Scientist: The target is the UPF0178 protein MJA45_10760 from Paenibacillaceae: MTNKVIVDADACPVKPEIVRTASAFGIEVWMVASFDHRLAPAEGVKVIQVDRSDQSVDLYIANRIGKGDILVTQDFGLATIGLAKQAVVLSNRGQVYTDRTINFLLENRHEQAKKRRGGKHTKGPRPFTDEDRQRFQQTLTKVLKVLQENLQV

The starting nanobody, numbered sequentially along its chain: QVQLVESGGGLVQAGGSLRLSCAASGRTSSIWFMGWFRQAPGKEREFVAAILVVDGSTYYADSVKGRFTISRDNAKNTVYLQMNSLKPEDTAVYYCAASNRVTVNPESPSSYDYWGQGTQVTVSS

Folding the sequences together gives this model.
Amino acid sequence: MTNKVIVDADACPVKPEIVRTASAFGIEVWMVASFDHRLAPAEGVKVIQVDRSDQSVDLYIANRIGKGDILVTQDFGLATIGLAKQAVVLSNRGQVYTDRTINFLLENRHEQAKKRRGGKHTKGPRPFTDEDRQRFQQTLTKVLKVLQENLQV
Amino acid sequence: QVQLVESGGGLVQAGGSLRLSCAASGRTSSIWFMGWFRQAPGKEREFVAAILVVDGSTYYADSVKGRFTISRDNAKNTVYLQMNSLKPEDTAVYYCAASNRVTVNPESPSSYDYWGQGTQVTVSS
Repeated sequence: MTNKVIVDADACPVKPEIVRTASAFGIEVWMVASFDHRLAPAEGVKVIQVDRSDQSVDLYIANRIGKGDILVTQDFGLATIGLAKQAVVLSNRGQVYTDRTINFLLENRHEQAKKRRGGKHTKGPRPFTDEDRQRFQQTLTKVLKVLQENLQV
Repeated sequence: QVQLVESGGGLVQAGGSLRLSCAASGRTSSIWFMGWFRQAPGKEREFVAAILVVDGSTYYADSVKGRFTISRDNAKNTVYLQMNSLKPEDTAVYYCAASNRVTVNPESPSSYDYWGQGTQVTVSS
């Protein structure tokens, strides 16, 4: 079984960190993006461009992600699918999704939608920082080390 | 291949504090979760707290939130459970647990591959 890092690439700010870290472990990167987000080819990077429909990127990834793969996404629906397929799922900020994390985030999204229907303003996500980049790279490195150790056992 | 050794249990009065330690040895480089479960007499083993080693995130049972803190020594493969404001219902054998495979549910005992021998915590009123 060939492990890979699959990236929901349309809004991913850590593409360089993913490529650099995965290269150090000899792991292929699949960058999946809509045609509106052109990506340059690179060694060790498979670029997959799909139709811009709301679900084309998610559908492509869902059909190809499996046990031992790493998924990088901010989409909670796709993250849930990745967890069900026994992949490691990371946010762009270096948080690993778990069942507890998904349940919390889904409840928070429900509460935010309820507030917006009631006319209340909610805050958007905080700005992406260099510390977020460093945390992501450190987390991805640790995840890849764990996956390599599991394959050796 | 992973051995877990708990320490720090004992007898304490209600309202007091204890700090449990769990040292992991063996093939520790692939540890995914480390956590604490407890079992009172006549009850099922229940989740207390866990830490996801790769990103440092922590998870707590509702019954211990705000009173217990899990932490990890980055260099020593040791986790700690700081237990404050202890109550008689916290009386149990506390077990350290570790997973060396990727799992997604920190609260399920089935997510953990290795278990310590347990350490007794007794909280008197």

Colleague: Nothing here is made or measured; all structures and outcomes are predictions.

Scientist: Can the binder mutations F33A and T103N be regarded as beneficial for engaging the target?

Colleague: Yes, predicted binding improves. In CDR1, F33 only grazes target T98, and alanine makes no lasting contact. In CDR3, N103 hydrogen-bonds to the backbone of target A87, where threonine has no steady partner. Binder N100 gains a backbone hydrogen bond to target N150, although binder W32 leaves target V146 and binder V104 leaves target L83 and D99. Asparagine's longer reach may help, but either mutation could be responsible. This mutant becomes the reference.

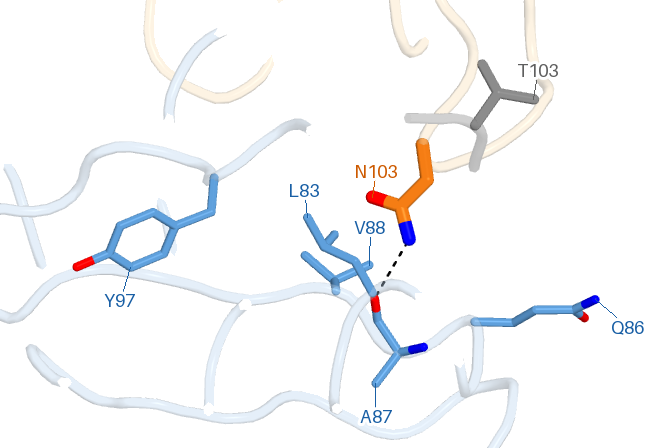
T103N near target L83, A87 and V88, with the old side chain gray, the new one orange and target residues blue. The close-ups each come from a single predicted structure, whose polar contacts are dashed; only those that persist from model to model count as bonds in the text.

Scientist: Is the effect of S30Y with Y59V on predicted affinity positive, negative or null?

Colleague: Strongly negative, with no reliable placement on the target. S30 in CDR1 brushes target V146, E149 and N150, while Y59 in CDR2 rests against target R100. Tyrosine may crowd the first site, and valine may fall short at the second.

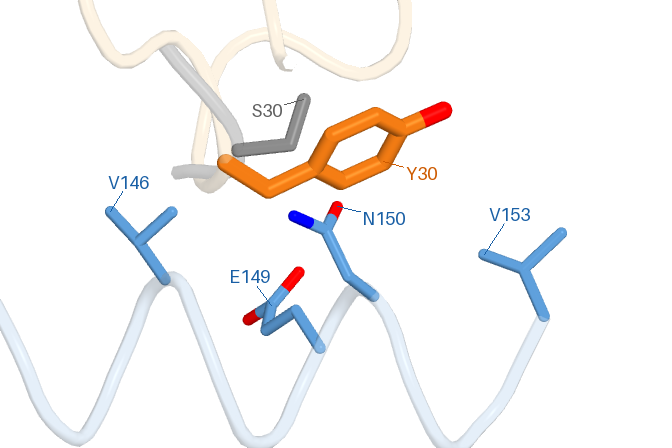
S30Y beside target V146, E149 and N150.

Scientist: Tell me plainly whether N103P with D113A helps or harms predicted binding.

Colleague: It harms it greatly. Proline cannot donate a hydrogen bond, and it trades N103's link to target A87 for a faint touch on T98. CDR3 position 113 has no steady contact either way. Binder W32 shifts from target V96 toward V146 and L147, and binder R27 loses its salt bridge to target E149. Proline may be distorting the loop.

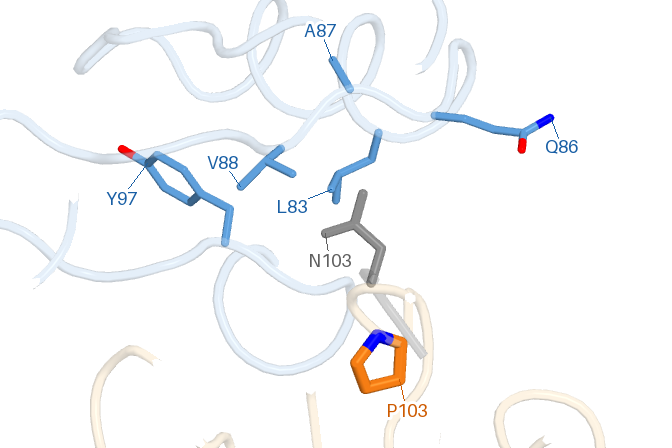
N103P near target Q86, A87 and V88.

Scientist: Do V53W and N100T make a better or a worse binder?

Colleague: Neither; predicted binding stays comparable, so the reference stands. CDR2 position 53 just skims target K142 with either side chain. CDR3 position 100 bonds to target N150 through its own backbone, which threonine also supplies.

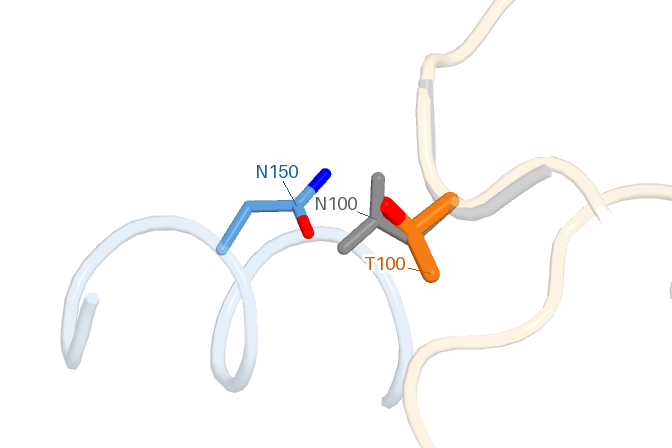
Binder N100T beside target N150.

Scientist: Can I31M with D55F be regarded as beneficial?

Colleague: No, it is predicted to be highly detrimental, leaving no convincing binding mode. I31 in CDR1 hardly reaches target V146, but D55 in CDR2 lies against target V96 and hydrogen-bonds to its backbone. Phenylalanine cannot make that bond, which makes it the likelier cause.

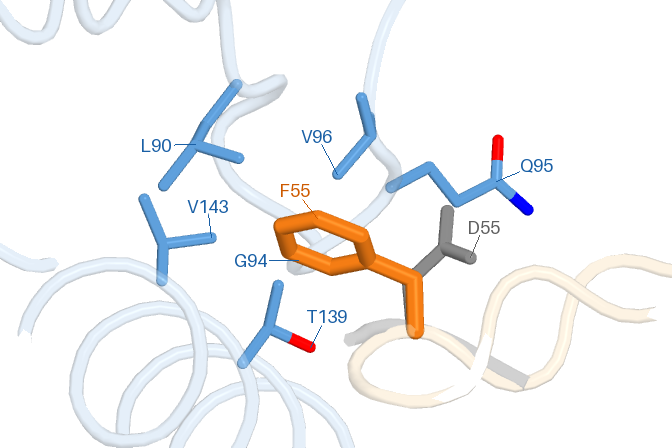
D55F, laid onto the reference pose, near target G94, Q95 and V96.

Scientist: Is the effect of S30D with W32T positive, negative or null?

Colleague: Very negative for predicted affinity; the complex becomes uncertain. W32 in CDR1 covers target V88 and V96, a hydrophobic patch that small, polar threonine probably cannot fill. Aspartate at 30 might also repel target E149.

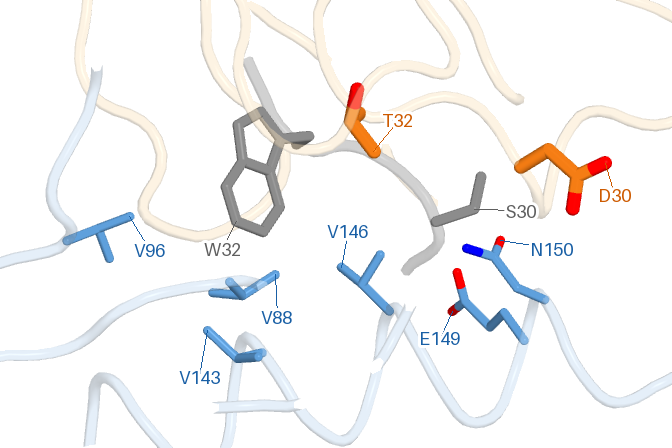
W32T and S30D near target V88, V96 and E149.

Scientist: Does S29K with D55M help or harm?

Colleague: It harms predicted binding badly, and no dependable pose emerges. S29 in CDR1 sits against target E149. Lysine could in principle pair with that glutamate, but methionine gives up D55's hydrogen bond to target V96, which may mask any benefit.

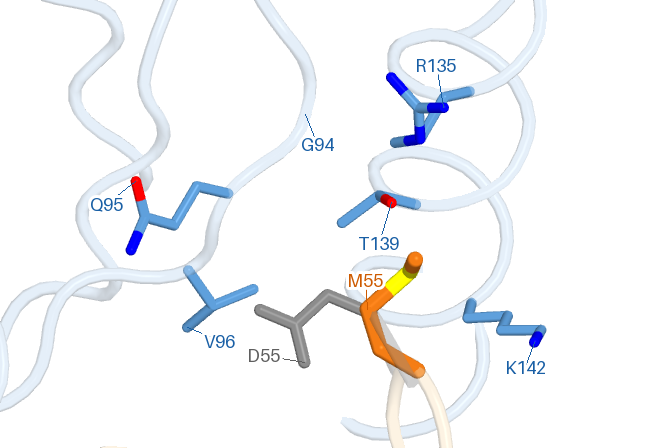
D55M near target V96, T139 and K142.

Scientist: Is the binder better or worse with V53A and D55G?

Colleague: Much worse in the predictions, again without a trustworthy pose. V53 has only slight contact with target K142 to lose, whereas glycine removes the whole side chain that meets target V96. That suggests bulk is not the only problem at 55.

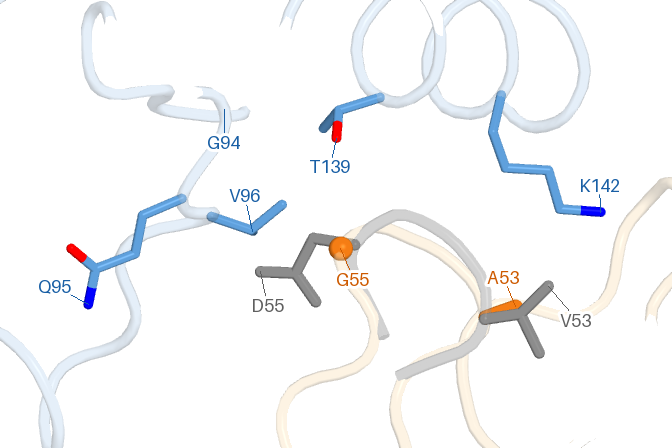
D55G and V53A near target V96 and K142.

Scientist: Can I31L with V53T be regarded as beneficial?

Colleague: Yes, predicted binding improves, and this is the new reference. Leucine grazes target V146 as isoleucine does. Threonine keeps valine's light touch on target K142 and adds one on V146. In CDR3, binder V102 now settles against target L147. These conservative changes may adjust how the loops sit, though the contacts explain little.

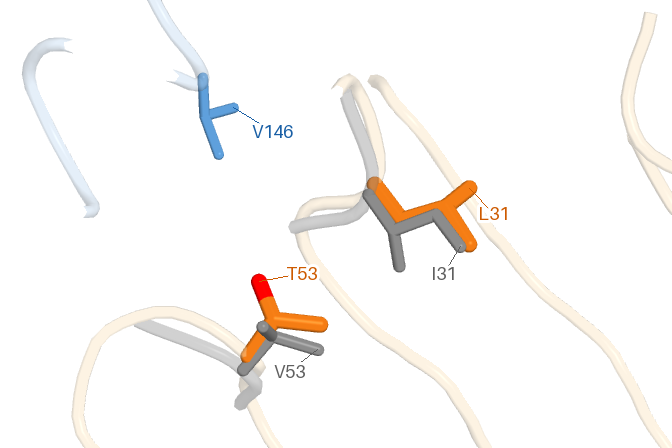
V53T and I31L near target V146.

Scientist: Is the effect of V54P with D55H positive, negative or null?

Colleague: Sharply negative for predicted binding, with no credible pose. V54 in CDR2 nestles against target K142 and V143. Proline may bend that turn just as the neighbouring aspartate's bond to target V96 is removed.

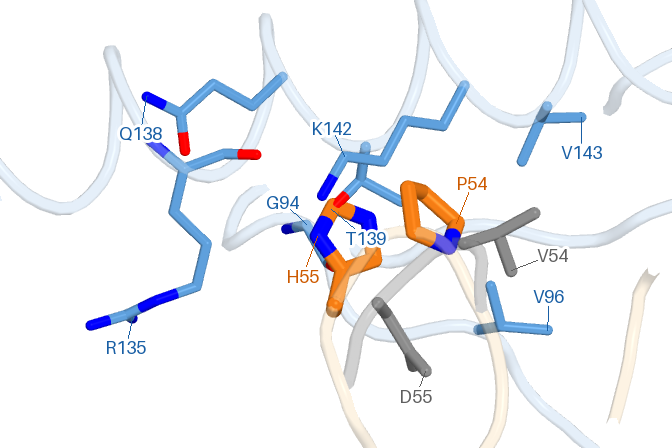
D55H and V54P, laid onto the reference pose, near target V96, K142 and V143.

Scientist: Tell me plainly whether L52Q with D55H helps or harms.

Colleague: It harms predicted binding severely. CDR2 position 52 has no steady contact before or after. H55 abandons target V96 for R135 and Q138, hydrogen-bonding to T139. The binder shifts: CDR1 gains contacts with target K142, but W32, V54 and Y59 lose target V88, V143 and R100, respectively. The new bonds apparently cannot replace the original fit.

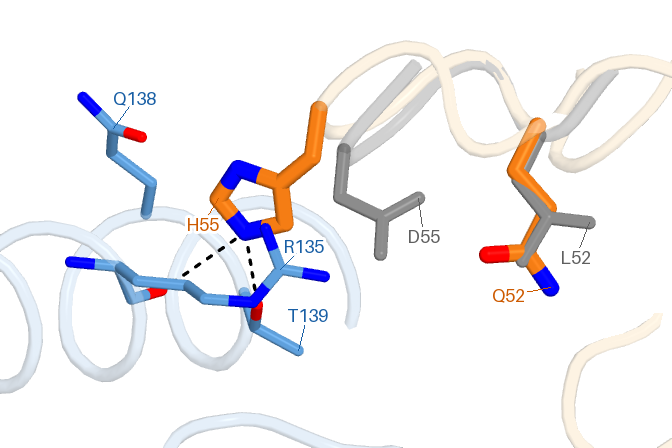
D55H and L52Q with target R135, Q138 and T139, the old binder laid onto the new pose.

Scientist: Do S29V and S30F make a better or a worse binder?

Colleague: A far worse one, as modelled, with no well-defined complex. In this reference, S29 lies against target E149, and S30's backbone hydrogen-bonds to target N150. Larger, greasy side chains probably suit that polar edge poorly.

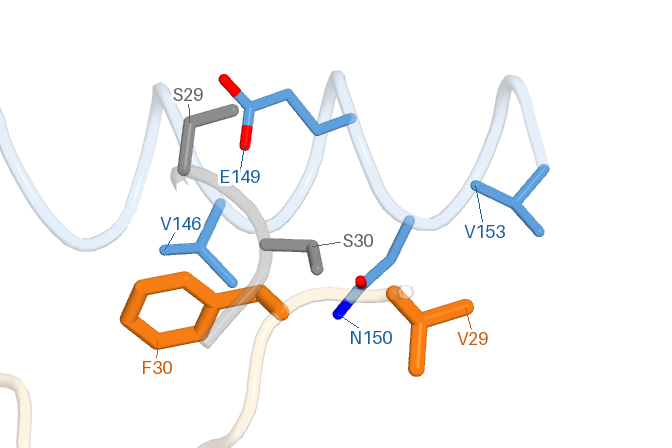
S30F and S29V near target E149, N150 and V153.

Scientist: Can V54I with N100Y be regarded as beneficial?

Colleague: No, predicted binding falls steeply. Isoleucine keeps target K142 and V143 and adds V96 and V146, while tyrosine retains the backbone bond to target N150. However, binder R27 exchanges its salt bridge and hydrogen bond with target E149 for a bond to N150. That loss may outweigh the added packing, though neither mutation can be singled out.

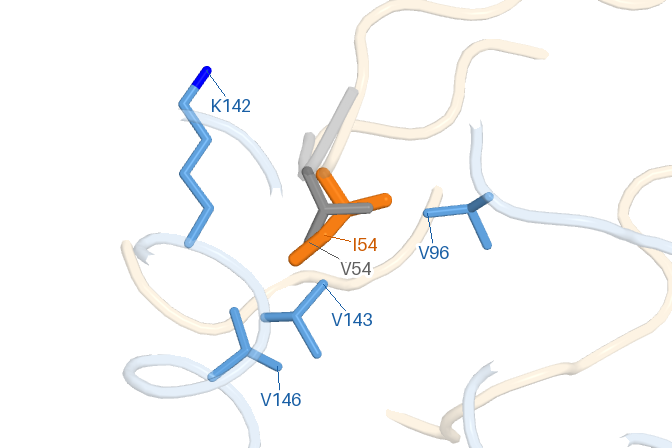
V54I among target V96, K142, V143 and V146.

Scientist: Is the effect of R27K with L31I positive, negative or null?

Colleague: Negative for predicted affinity. R27 in CDR1 both salt-bridges to target E149 and hydrogen-bonds to its backbone; lysine merely brushes target E149 and V153. Arginine's broad guanidinium group seems to offer more than charge. Restoring I31 keeps the faint contact with target V146, but could also contribute.

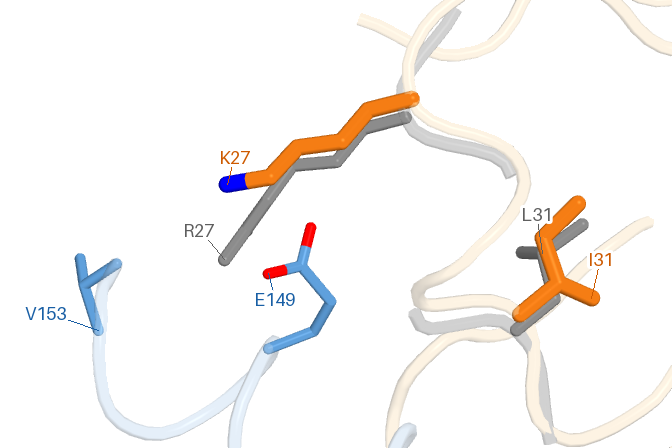
R27K and L31I with target E149 and V153.

Scientist: Does T53Q with D55Y help or harm?

Colleague: It harms predicted binding greatly, and the placement becomes unreliable. T53 only skims target K142 and V146, so the likelier trouble is a large ring replacing the short aspartate bonded to target V96.

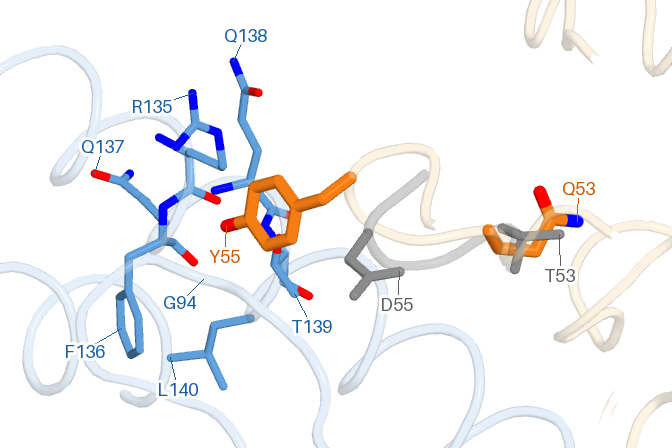
D55Y and T53Q, laid onto the reference pose, near target G94, R135 and T139.

Scientist: Is the binder better or worse with S30G and N100G?

Colleague: Neither; predicted binding is comparable, and the reference stays. G30 loses serine's backbone bond to target N150 but remains lightly against V146, E149 and N150. G100 keeps its own backbone bond to target N150. Neither original side chain appears essential.

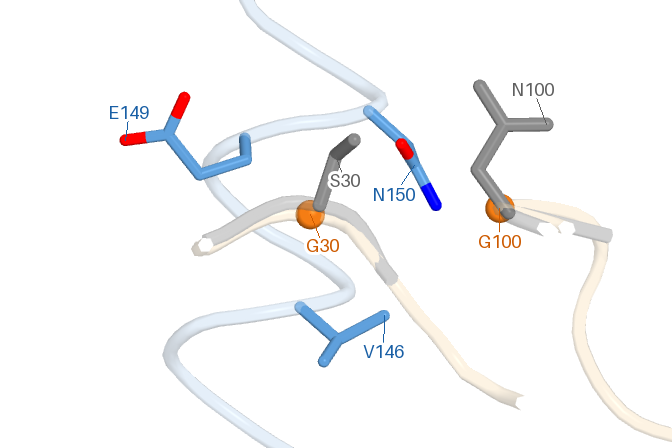
S30G and N100G near target V146, E149 and N150.

Scientist: Which design comes out best overall?

Colleague: The one carrying I31L, F33A, V53T and T103N, predicted to bind far better than the start, with a confidently modelled interface: QVQLVESGGGLVQAGGSLRLSCAASGRTSSLWAMGWFRQAPGKEREFVAAILTVDGSTYYADSVKGRFTISRDNAKNTVYLQMNSLKPEDTAVYYCAASNRVNVNPESPSSYDYWGQGTQVTVSS

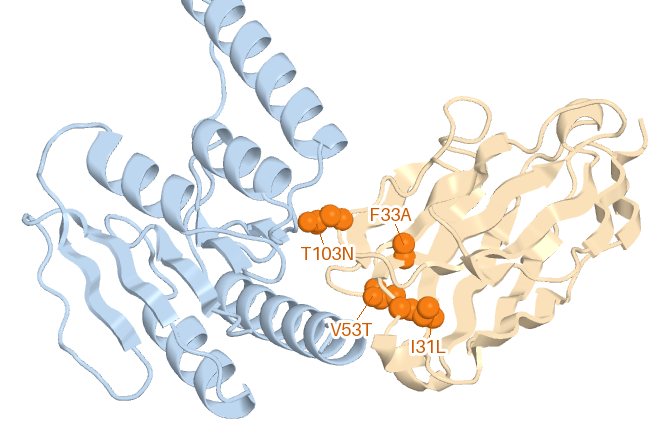
The final complex, with the target pale blue, the binder pale orange and side chains that differ from the start as orange spheres.

Scientist: What does this target want from a binder?

Colleague: The predictions favor a large aromatic at binder position 32 over target V88 and V96, with valines at 54 against target K142 and V143 and at 102 against target L147. Around these, they favor D55 and N103 hydrogen-bonding to the backbones of target V96 and A87, R27 pairing with target E149, and Y59 and E107 meeting target R100.

They also favor small residues at 29 and 30, leucine at 31, alanine at 33 and threonine at 53. Binder position 100 works through its backbone and accepts threonine or glycine.

Avoid bulk or negative charge at 30, proline at 54 or 103, and especially replacing D55, since every mutant lacking it fares far worse. Mutations come in pairs throughout, so each single-position preference remains an inference.